The target is a gamma-butyrobetaine hydroxylase-like N-terminal domain-containing protein. Its binding site is made up of beta strands, their adjoining loops and a tryptophan on a helix.

Target sequence: MSAPSSPVPVSFKVRKLSRVVEVEFDDGVMYALPFELMRVYSPSAEVRGHGPGQEVLQTGKREVEIHGIEPVGNYGVKPLFSDGHASGIFTWDYLYQLGRDQAALWEAYLQKLEAAGFTRDSGRDHQPEAGGGHGCGHAH

Starting minibinder, 86 residues: QPENEPRIEERDGELYLVSRGRRYRIRRSADGNFYIVTPNRDVPLYSDEDEDGDDADVIEAYFTVDGELIPTFIPRRYRRRLRRYR

The predicted pose of the binder on its target:
């Protein structure tokens, strides 16, 4: 098999106080995906931009919550984030990738924040995430 | 969203979990726990009490069968109905 099908989730639990989505997959693996990790790596145009090299560094998401998860077809879920972001469709294979690689992805995110001079709390009050592109932080 | 909220129905002596236009039969096992009946396997029915009997961290739960998400979270307001089911 050139690309074995990714494991499929068998259960989801959204935990508010721990701030994680627990996903158990049919290979017996369970991942706890922090809300912030999911938010800053959301597979959405707001985060990915309009193509490679246009990714938008997400800041100020330390305390983001997930109010719920909507199923999307038979292939993914759409979390409803507390900052109004609801445009990321997390496919089964992407959820598995996040879980498998989460330590490396988290470290890479922290390094991008530091290199850009931001923190996990930067710009929280000036950059609403509802349904659009970013406005602040890029002005000259 | 109200249309996404699962609810419990009783029909002809059987309990069902109803969500998003789909109905899933519920059975009670000899150990007193509730399960959603599916063609392949029975799925444990999750409730707030699985987290020490109250609001617990969990606000939504699902189980997948053949790629379809089946809601397994029972809102607290329906748990009395489950307790009455014999």
């Amino acid at each position: 098999m050139s690309a074995p099908s990714s494991p499929v989730p068998v259960s989801f639990k959204v935990r508010k106080l721990s701030r994680v989505v627990e996903v158990e997959f049919d290979d017996g693996v369970m991942y706890a995906l922090p809300f912030e990790l999911m938010r800053v790596y959301s597979p959405s145009a707001e985060v990915r931009g309009h193509g490679p090299g246009q990714e938008v560094l997400q800041t100020g998401k330390r305390e983001v919550e997930i109010h719920g998860i909507e199923p999307v077809g038979n292939y993914g879920v759409k979390p409803l984030f507390s900052d109004g972001h609801a445009s990321g469709i997390f496919t089964w294979d992407y959820l598995y990738q996040l879980g498998r690689d989460q330590a490396a992805l988290w470290e890479a995110y922290l390094q991008k924040l530091e290199a850009a001079g931001f923190t996990r709390d930067s710009g929280r009050d000036h950059q609403p995430e509802a349904g659009g592109g970013h406005g602040c932080g890029h002005a000259h | 969203q109200p249309e996404n909220e699962p609810r419990i129905e009783e029909r002809d002596g059987e309990l069902y979990l109803v969500s998003r236009g789909r109905r899933y039969r519920i059975r009670r096992s000899a150990d007193g726990n509730f399960y959603i009946v599916t063609p392949n396997r029975d799925v444990p029915l999750y409730s707030d009490e699985d987290e020490d009997g109250d609001d617990a961290d969990v606000i939504e739960a699902y189980f997948t069968v053949d790629g379809e998400l089946i809601p397994t979270f029972i809102p607290r307001r329906y748990r009395r109905r489950l307790r009455r089911y014999r």

The binder lays a strand, roughly Ile59 to Thr64, alongside target Val10 to Val14. Each round tests swaps in the binder, made on the best design so far and ranked against it. All structures and outcomes here are computed, with no binding measurements behind them.

## Round 1

Binder Arg20 rests on target Pro71, while binder Asp57 lies against target Arg15 and Leu17 and hydrogen-bonds with Lys16 and Ser18. What happens with Arg20 to Lys and Asp57 to Tyr?

Result: The pair is predicted to be deleterious. The binder can no longer be placed reliably. Tyrosine may fit the target loop poorly, though neither swap is tested alone.

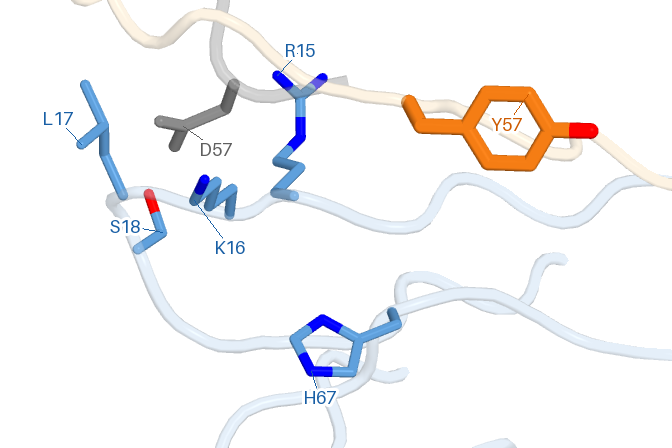
Asp57 to Tyr, overlaid on the earlier pose, with the old side chain gray, the new one orange and target Arg15 to Ser18 and His67 blue. Dashes in these pictures mark polar contacts in a single prediction; the description keeps to bonds found in a majority of the models.

## Round 2

Binder Glu68 only grazes target Asn74. Does Asp57 to Tyr, at the same target loop, fare differently alongside Glu68 to Met?

Result: This too is predicted to be deleterious, again with an uncertain pose. Suspicion falls on the shared tyrosine.

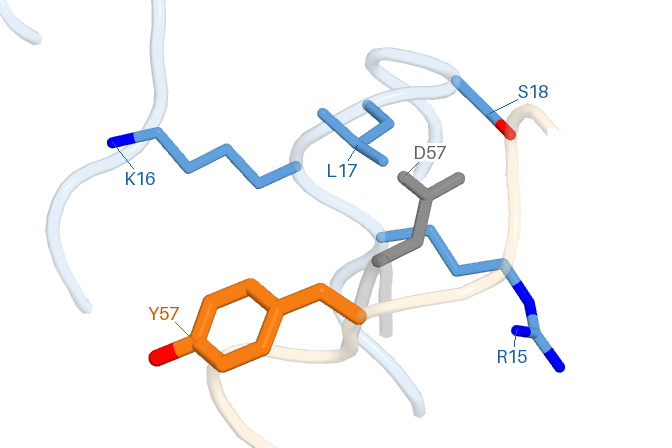
Asp57 to Tyr beside target Arg15, Lys16, Leu17 and Ser18.

## Round 3

Next to binder Asp57 and its loop contacts, Val58 leans on target Lys13 and Arg15. What about Asp57 to Val with Val58 to Tyr?

Result: The predicted effect is deleterious, and no dependable pose emerges. Valine cannot form aspartate's side-chain hydrogen bonds, which may matter, as may the added bulk at 58.

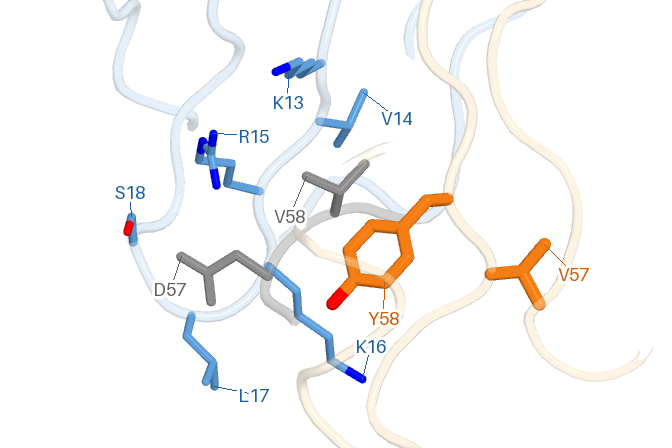
Asp57 to Val and Val58 to Tyr, overlaid on the earlier pose, with target Lys13 to Ser18.

## Round 4

Binder loop residues Gln1 and Asp54 make no lasting contact with the target. Do Gln1 to Ser and Asp54 to Pro matter?

Result: Together they are predicted to be beneficial, and both carry forward. Ser1 stays free, while the Pro54 backbone hydrogen-bonds to target Arg15. Binder Arg41 also gains a salt bridge with target Glu24. Proline may steady the loop, although its effect is not isolated.

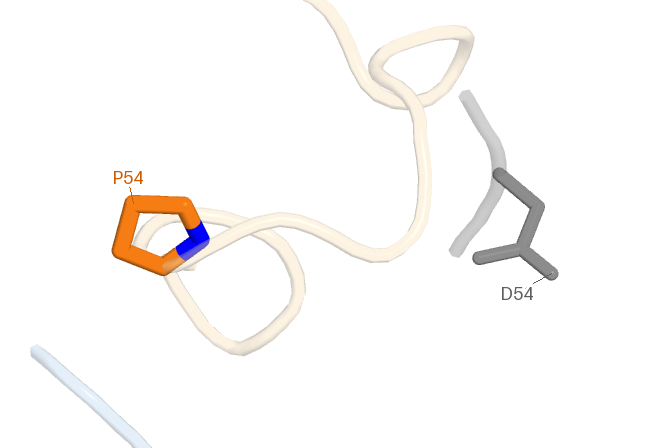
Asp54 to Pro, with the old binder overlaid on the new pose and no target residue near enough to draw.

## Round 5

Binder Arg41 pairs with target Glu24. Binder Glu60 lies against target Val14 and hydrogen-bonds to the backbones of Val14 and Ile69. How do Arg41 to Tyr and Glu60 to His fare?

Result: They are predicted to be deleterious. Tyr41 loses the salt bridge. His60 keeps the Val14 contacts but bonds to the backbone of target His67 instead of Ile69. Either change could be responsible.

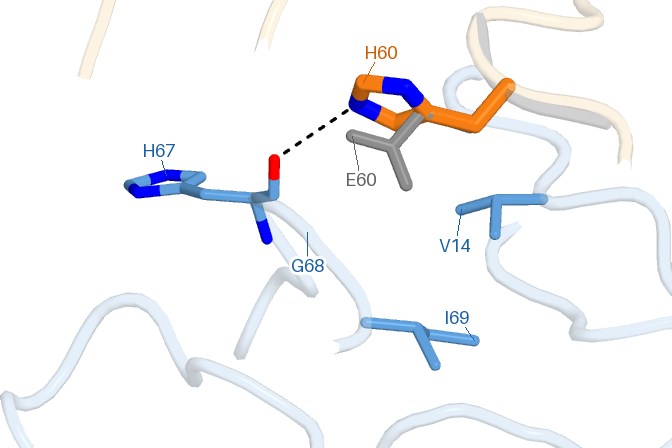
Glu60 to His among target Val14, His67, Gly68 and Ile69.

## Round 6

Binder Ala61 just brushes target Phe12 and Lys13, as binder Glu68 does target Asn74. What follows from Ala61 to Glu and Glu68 to Asp?

Result: A deleterious effect is predicted. Glu61 makes a backbone hydrogen bond with target Phe12, Asp68 has no stable contact, and the pose shifts. The binder's strand gains contacts, but its Arg41 and Tyr46 let go of target Glu24 and Lys13, perhaps outweighing those gains.

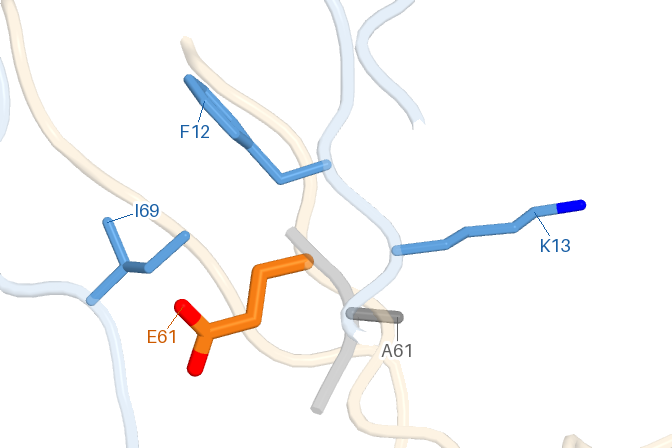
Ala61 to Glu with target Phe12, Lys13 and Ile69.

## Round 7

Binder Gly67 skims target Gly73, Asn74 and Trp92, and binder Leu69 nestles against target Phe12, Pro71 and Val77. What do Gly67 to Gln and Leu69 to Val do?

Result: The combination is predicted to be strongly deleterious, leaving no trustworthy pose. Valine may be too short for this hydrophobic patch, or the binder loop may need glycine's flexibility.

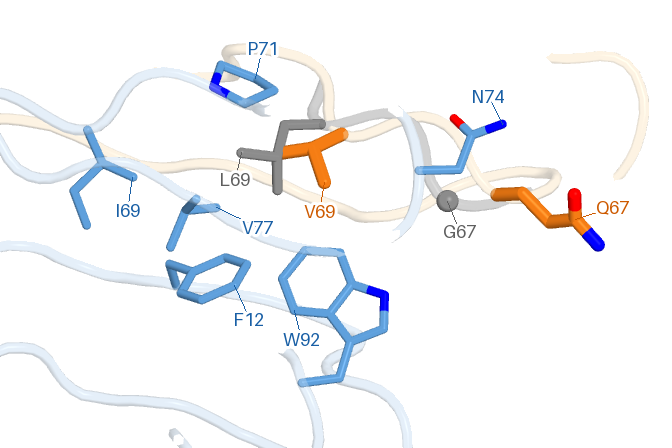
Leu69 to Val and Gly67 to Gln near target Phe12, Pro71, Asn74, Val77 and Trp92.

## Round 8

On the binder's pairing strand, Phe63 sits against target Val10. How does Phe63 to Arg compare?

Result: The swap is predicted to be beneficial and is kept. Arg63 touches target Val10 and Ser11 only lightly. Elsewhere, binder Arg20, Ile59 and Ala61 settle against target Glu70, His67 and Lys13, respectively, while binder Arg41 and Tyr46 lose contacts. The gain may come from this resettling, since arginine's own contacts do not explain it.

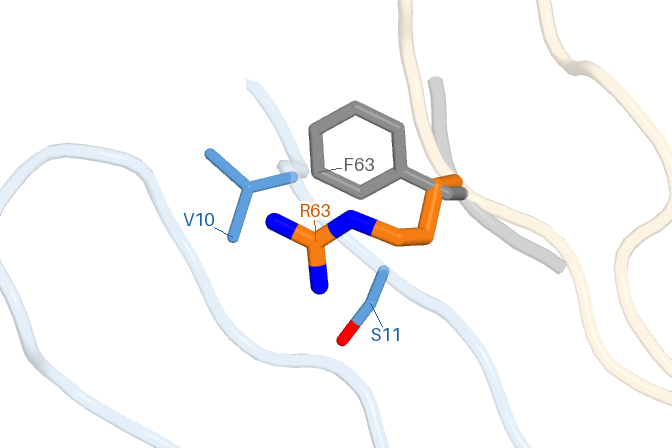
Phe63 to Arg beside target Val10 and Ser11.

## Round 9

Binder Tyr62 contacts target Phe12, Ile69 and Pro71 and hydrogen-bonds to the Ile69 backbone. Binder Leu69 now meets target Phe12, Pro71 and Trp92. What comes of Tyr62 to Val with Leu69 to Ile?

Result: The prediction is strongly deleterious. Val62 retains only its packing and backbone pairing with target Phe12, which the binder's new Ile69 no longer reaches. Poorer coverage of the hydrophobic patch is a likely cause.

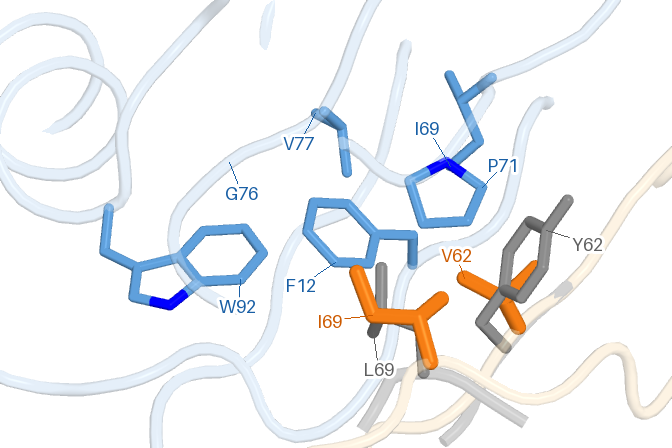
Tyr62 to Val and Leu69 to Ile with target Phe12, Ile69, Pro71, Val77 and Trp92.

## Round 10

Binder Glu60 links target Val14 and Ile69, while binder Leu69 covers the hydrophobic patch. What if Glu60 to Leu accompanies Leu69 to Arg?

Result: These swaps are predicted to be strongly deleterious, and the pose is unresolved. Leucine's side chain cannot hydrogen-bond, and arginine brings charge to a nonpolar surface. Either could be costly.

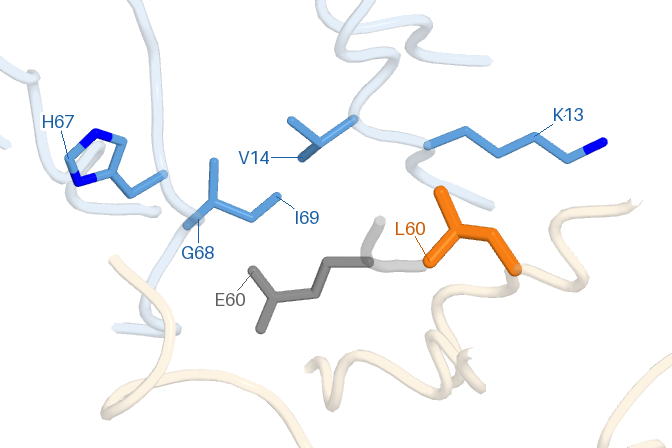
Glu60 to Leu, overlaid on the earlier pose, with target Lys13, Val14 and His67 to Ile69.

## Round 11

Binder Thr64 hydrogen-bonds to the backbone of target Pro9 and both touches and pairs with Val10. What does Thr64 to Leu change?

Result: Leucine is predicted to be deleterious. It keeps the backbone pairing and meets target Pro9 and Trp92, but gives up the Pro9 hydrogen bond. Binder Arg20, Ile59 and Tyr62 also lose packing against target Glu70, His67 and Pro71, suggesting that this side chain disturbs the wider fit.

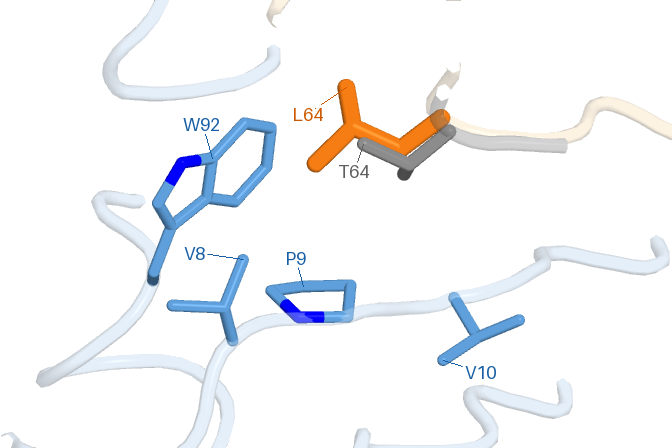
Thr64 to Leu near target Val8, Pro9, Val10 and Trp92.

## Round 12

Binder Arg63 has only glancing contact with target Val10 and Ser11. Where does Arg63 to Tyr rank?

Result: It is predicted to be deleterious. Tyr63 rests on target Ser11, but the packing gained in round 8 disappears. As with phenylalanine, an aromatic ring here seems to cost contacts elsewhere.

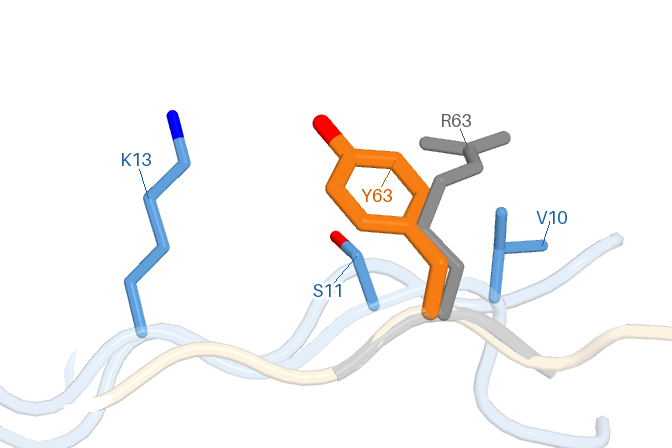
Arg63 to Tyr with target Val10, Ser11 and Lys13.

## Round 13

Binder Glu60 and Tyr62 both hydrogen-bond to the backbone of target Ile69. How does the design respond to Glu60 to Leu and Tyr62 to His?

Result: A strongly deleterious effect is predicted, without a reliable placement. Altering both links at once may loosen the hold on that target strand.

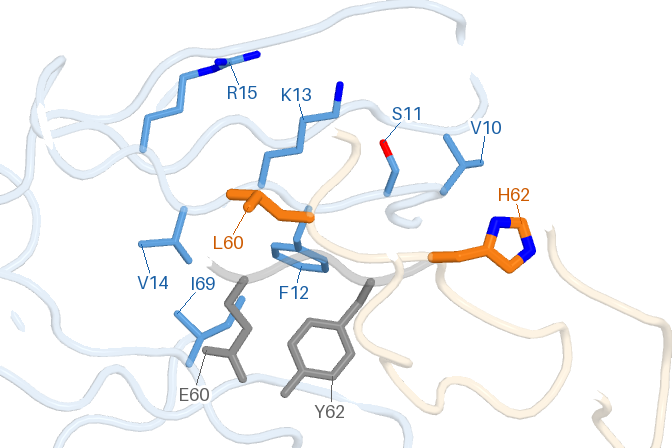
Glu60 to Leu and Tyr62 to His, overlaid on the earlier pose, with target Val10 to Arg15 and Ile69.

## Round 14

Binder Asp55 forms salt bridges with target Lys13 and Arg15. What is the effect of Asp55 to Glu?

Result: The swap is predicted to be neutral and is not kept. Glu55 pairs with target Lys16 instead. Binder Tyr46 and Asp57 gain contacts while Pro54 and Ala61 lose them, so the changes plausibly cancel.

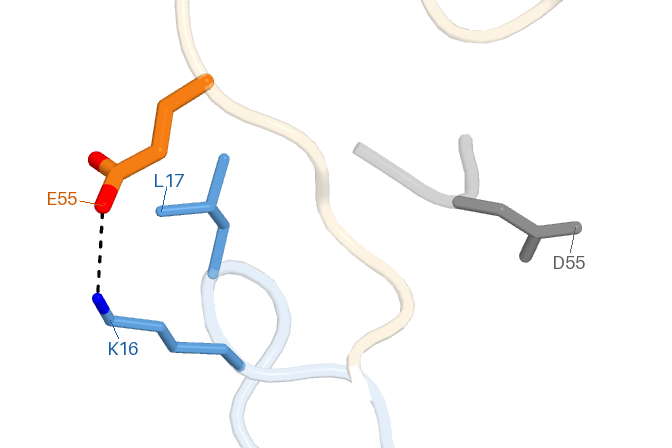
Asp55 to Glu near target Lys16 and Leu17, with the old binder overlaid on the new pose.

## Round 15

Binder Arg20 touches target Glu70 and hydrogen-bonds to the Ile69 backbone. Binder Asp57 engages target Arg15 to Ser18, now including a salt bridge with Arg15. What about Arg20 to Ile with Asp57 to Glu?

Result: Jointly, they are predicted to be deleterious. Glu57 preserves aspartate's contacts, and Ile20 still touches target Glu70 but loses the hydrogen bond. That loss may be the reason, though the longer acid could also fit less comfortably.

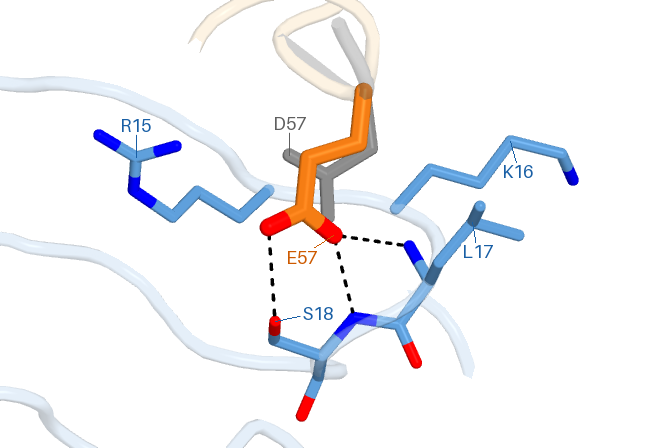
Asp57 to Glu beside target Arg15, Lys16, Leu17 and Ser18.

## Round 16

Binder Asp55 pairs with the charges of target Lys13 and Arg15, and binder Thr64 bonds to target Pro9 and Val10. How do Asp55 to Leu and Thr64 to Met turn out?

Result: The pair is predicted to be beneficial and joins the best design so far. Leu55 trades the salt bridges for packing against target Lys13. Met64 loses the Pro9 bond, keeps the Val10 contacts and reaches target Trp92. Unbranched methionine may get there without the disturbance seen with leucine in round 11, but the credit cannot be divided between the swaps.

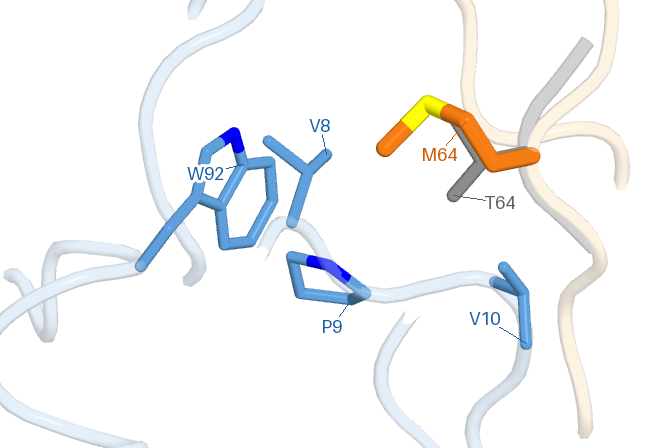
Thr64 to Met near target Val8, Pro9, Val10 and Trp92.

## Round 17

Binder Glu60 still links target Val14 and Ile69, and binder Arg63 brushes target Val10 and Ser11. What happens with Glu60 to Ile and Arg63 to Phe?

Result: This variant is predicted to be strongly deleterious. Ile60 keeps the Val14 contacts but loses the bond to target Ile69. Phe63 lies on target Ser11, and the packing gained in round 8 vanishes again. Both losses probably contribute.

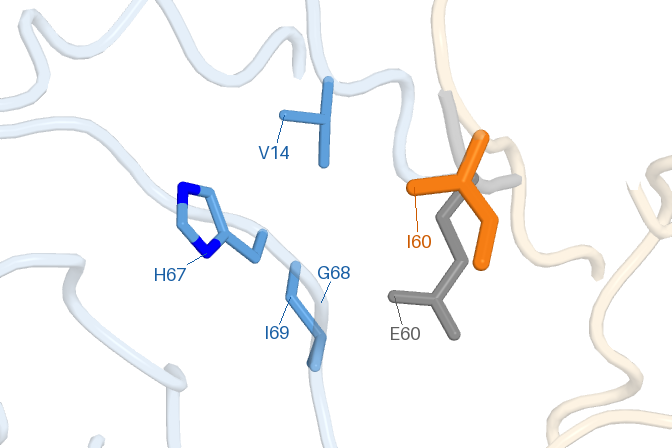
Glu60 to Ile among target Val14, His67, Gly68 and Ile69.

## Round 18

Binder Asp57 holds the target loop, while binder Ile59 pairs with the backbone of target Val14 and contacts Val14, Lys16 and His67. What do Asp57 to Gln and Ile59 to Tyr bring?

Result: Their predicted effect is strongly deleterious. Gln57 loses steady contact, and Tyr59 moves to target Lys13 and Arg15, abandoning the Val14 pairing. Binder Val58 takes over the backbone bond with target Lys16, suggesting that the strand slips out of register.

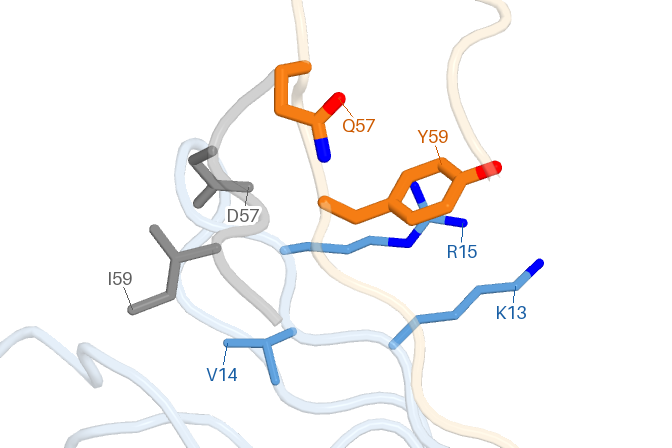
Asp57 to Gln and Ile59 to Tyr near target Lys13, Val14 and Arg15, with the old binder overlaid on the new pose.

## What the predictions favor

The best design overall comes from round 16 and ranks far above the start, with a confidently predicted interface. It carries Gln1 to Ser, Asp54 to Pro, Asp55 to Leu, Phe63 to Arg and Thr64 to Met.

Final sequence: SPENEPRIEERDGELYLVSRGRRYRIRRSADGNFYIVTPNRDVPLYSDEDEDGPLADVIEAYRMVDGELIPTFIPRRYRRRLRRYR

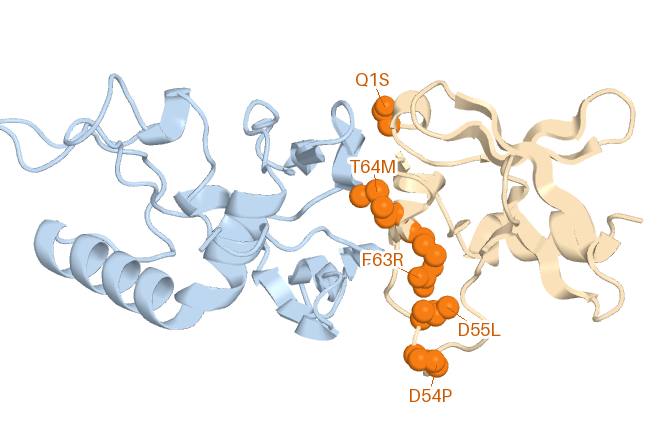
The final complex, with the target pale blue, the binder pale orange and side chains that differ from the start as orange spheres.

The predictions favor a binder strand whose positions 59, 60, 62 and 64 pair with the backbone of target Val14, Phe12 and Val10. Around this frame, they favor a small acid at binder 57 for target Arg15 to Ser18, an aliphatic isoleucine at 59, and a glutamate at 60 that hydrogen-bonds to target Ile69. Binder Tyr62 and Leu69 supply the aromatic and aliphatic bulk that covers target Phe12 and Pro71. These side-chain preferences all rest on paired swaps.

Toward the edges, the favored binder has arginine at 63, proline at 54, and leucine at 55 together with a flexible methionine at 64 that reaches target Trp92. The predictions argue against aromatic rings at 57, 59 or 63, nonpolar residues at 60, smaller residues at 62, a lone swap to leucine at 64, and beta-branched or positively charged residues at 69.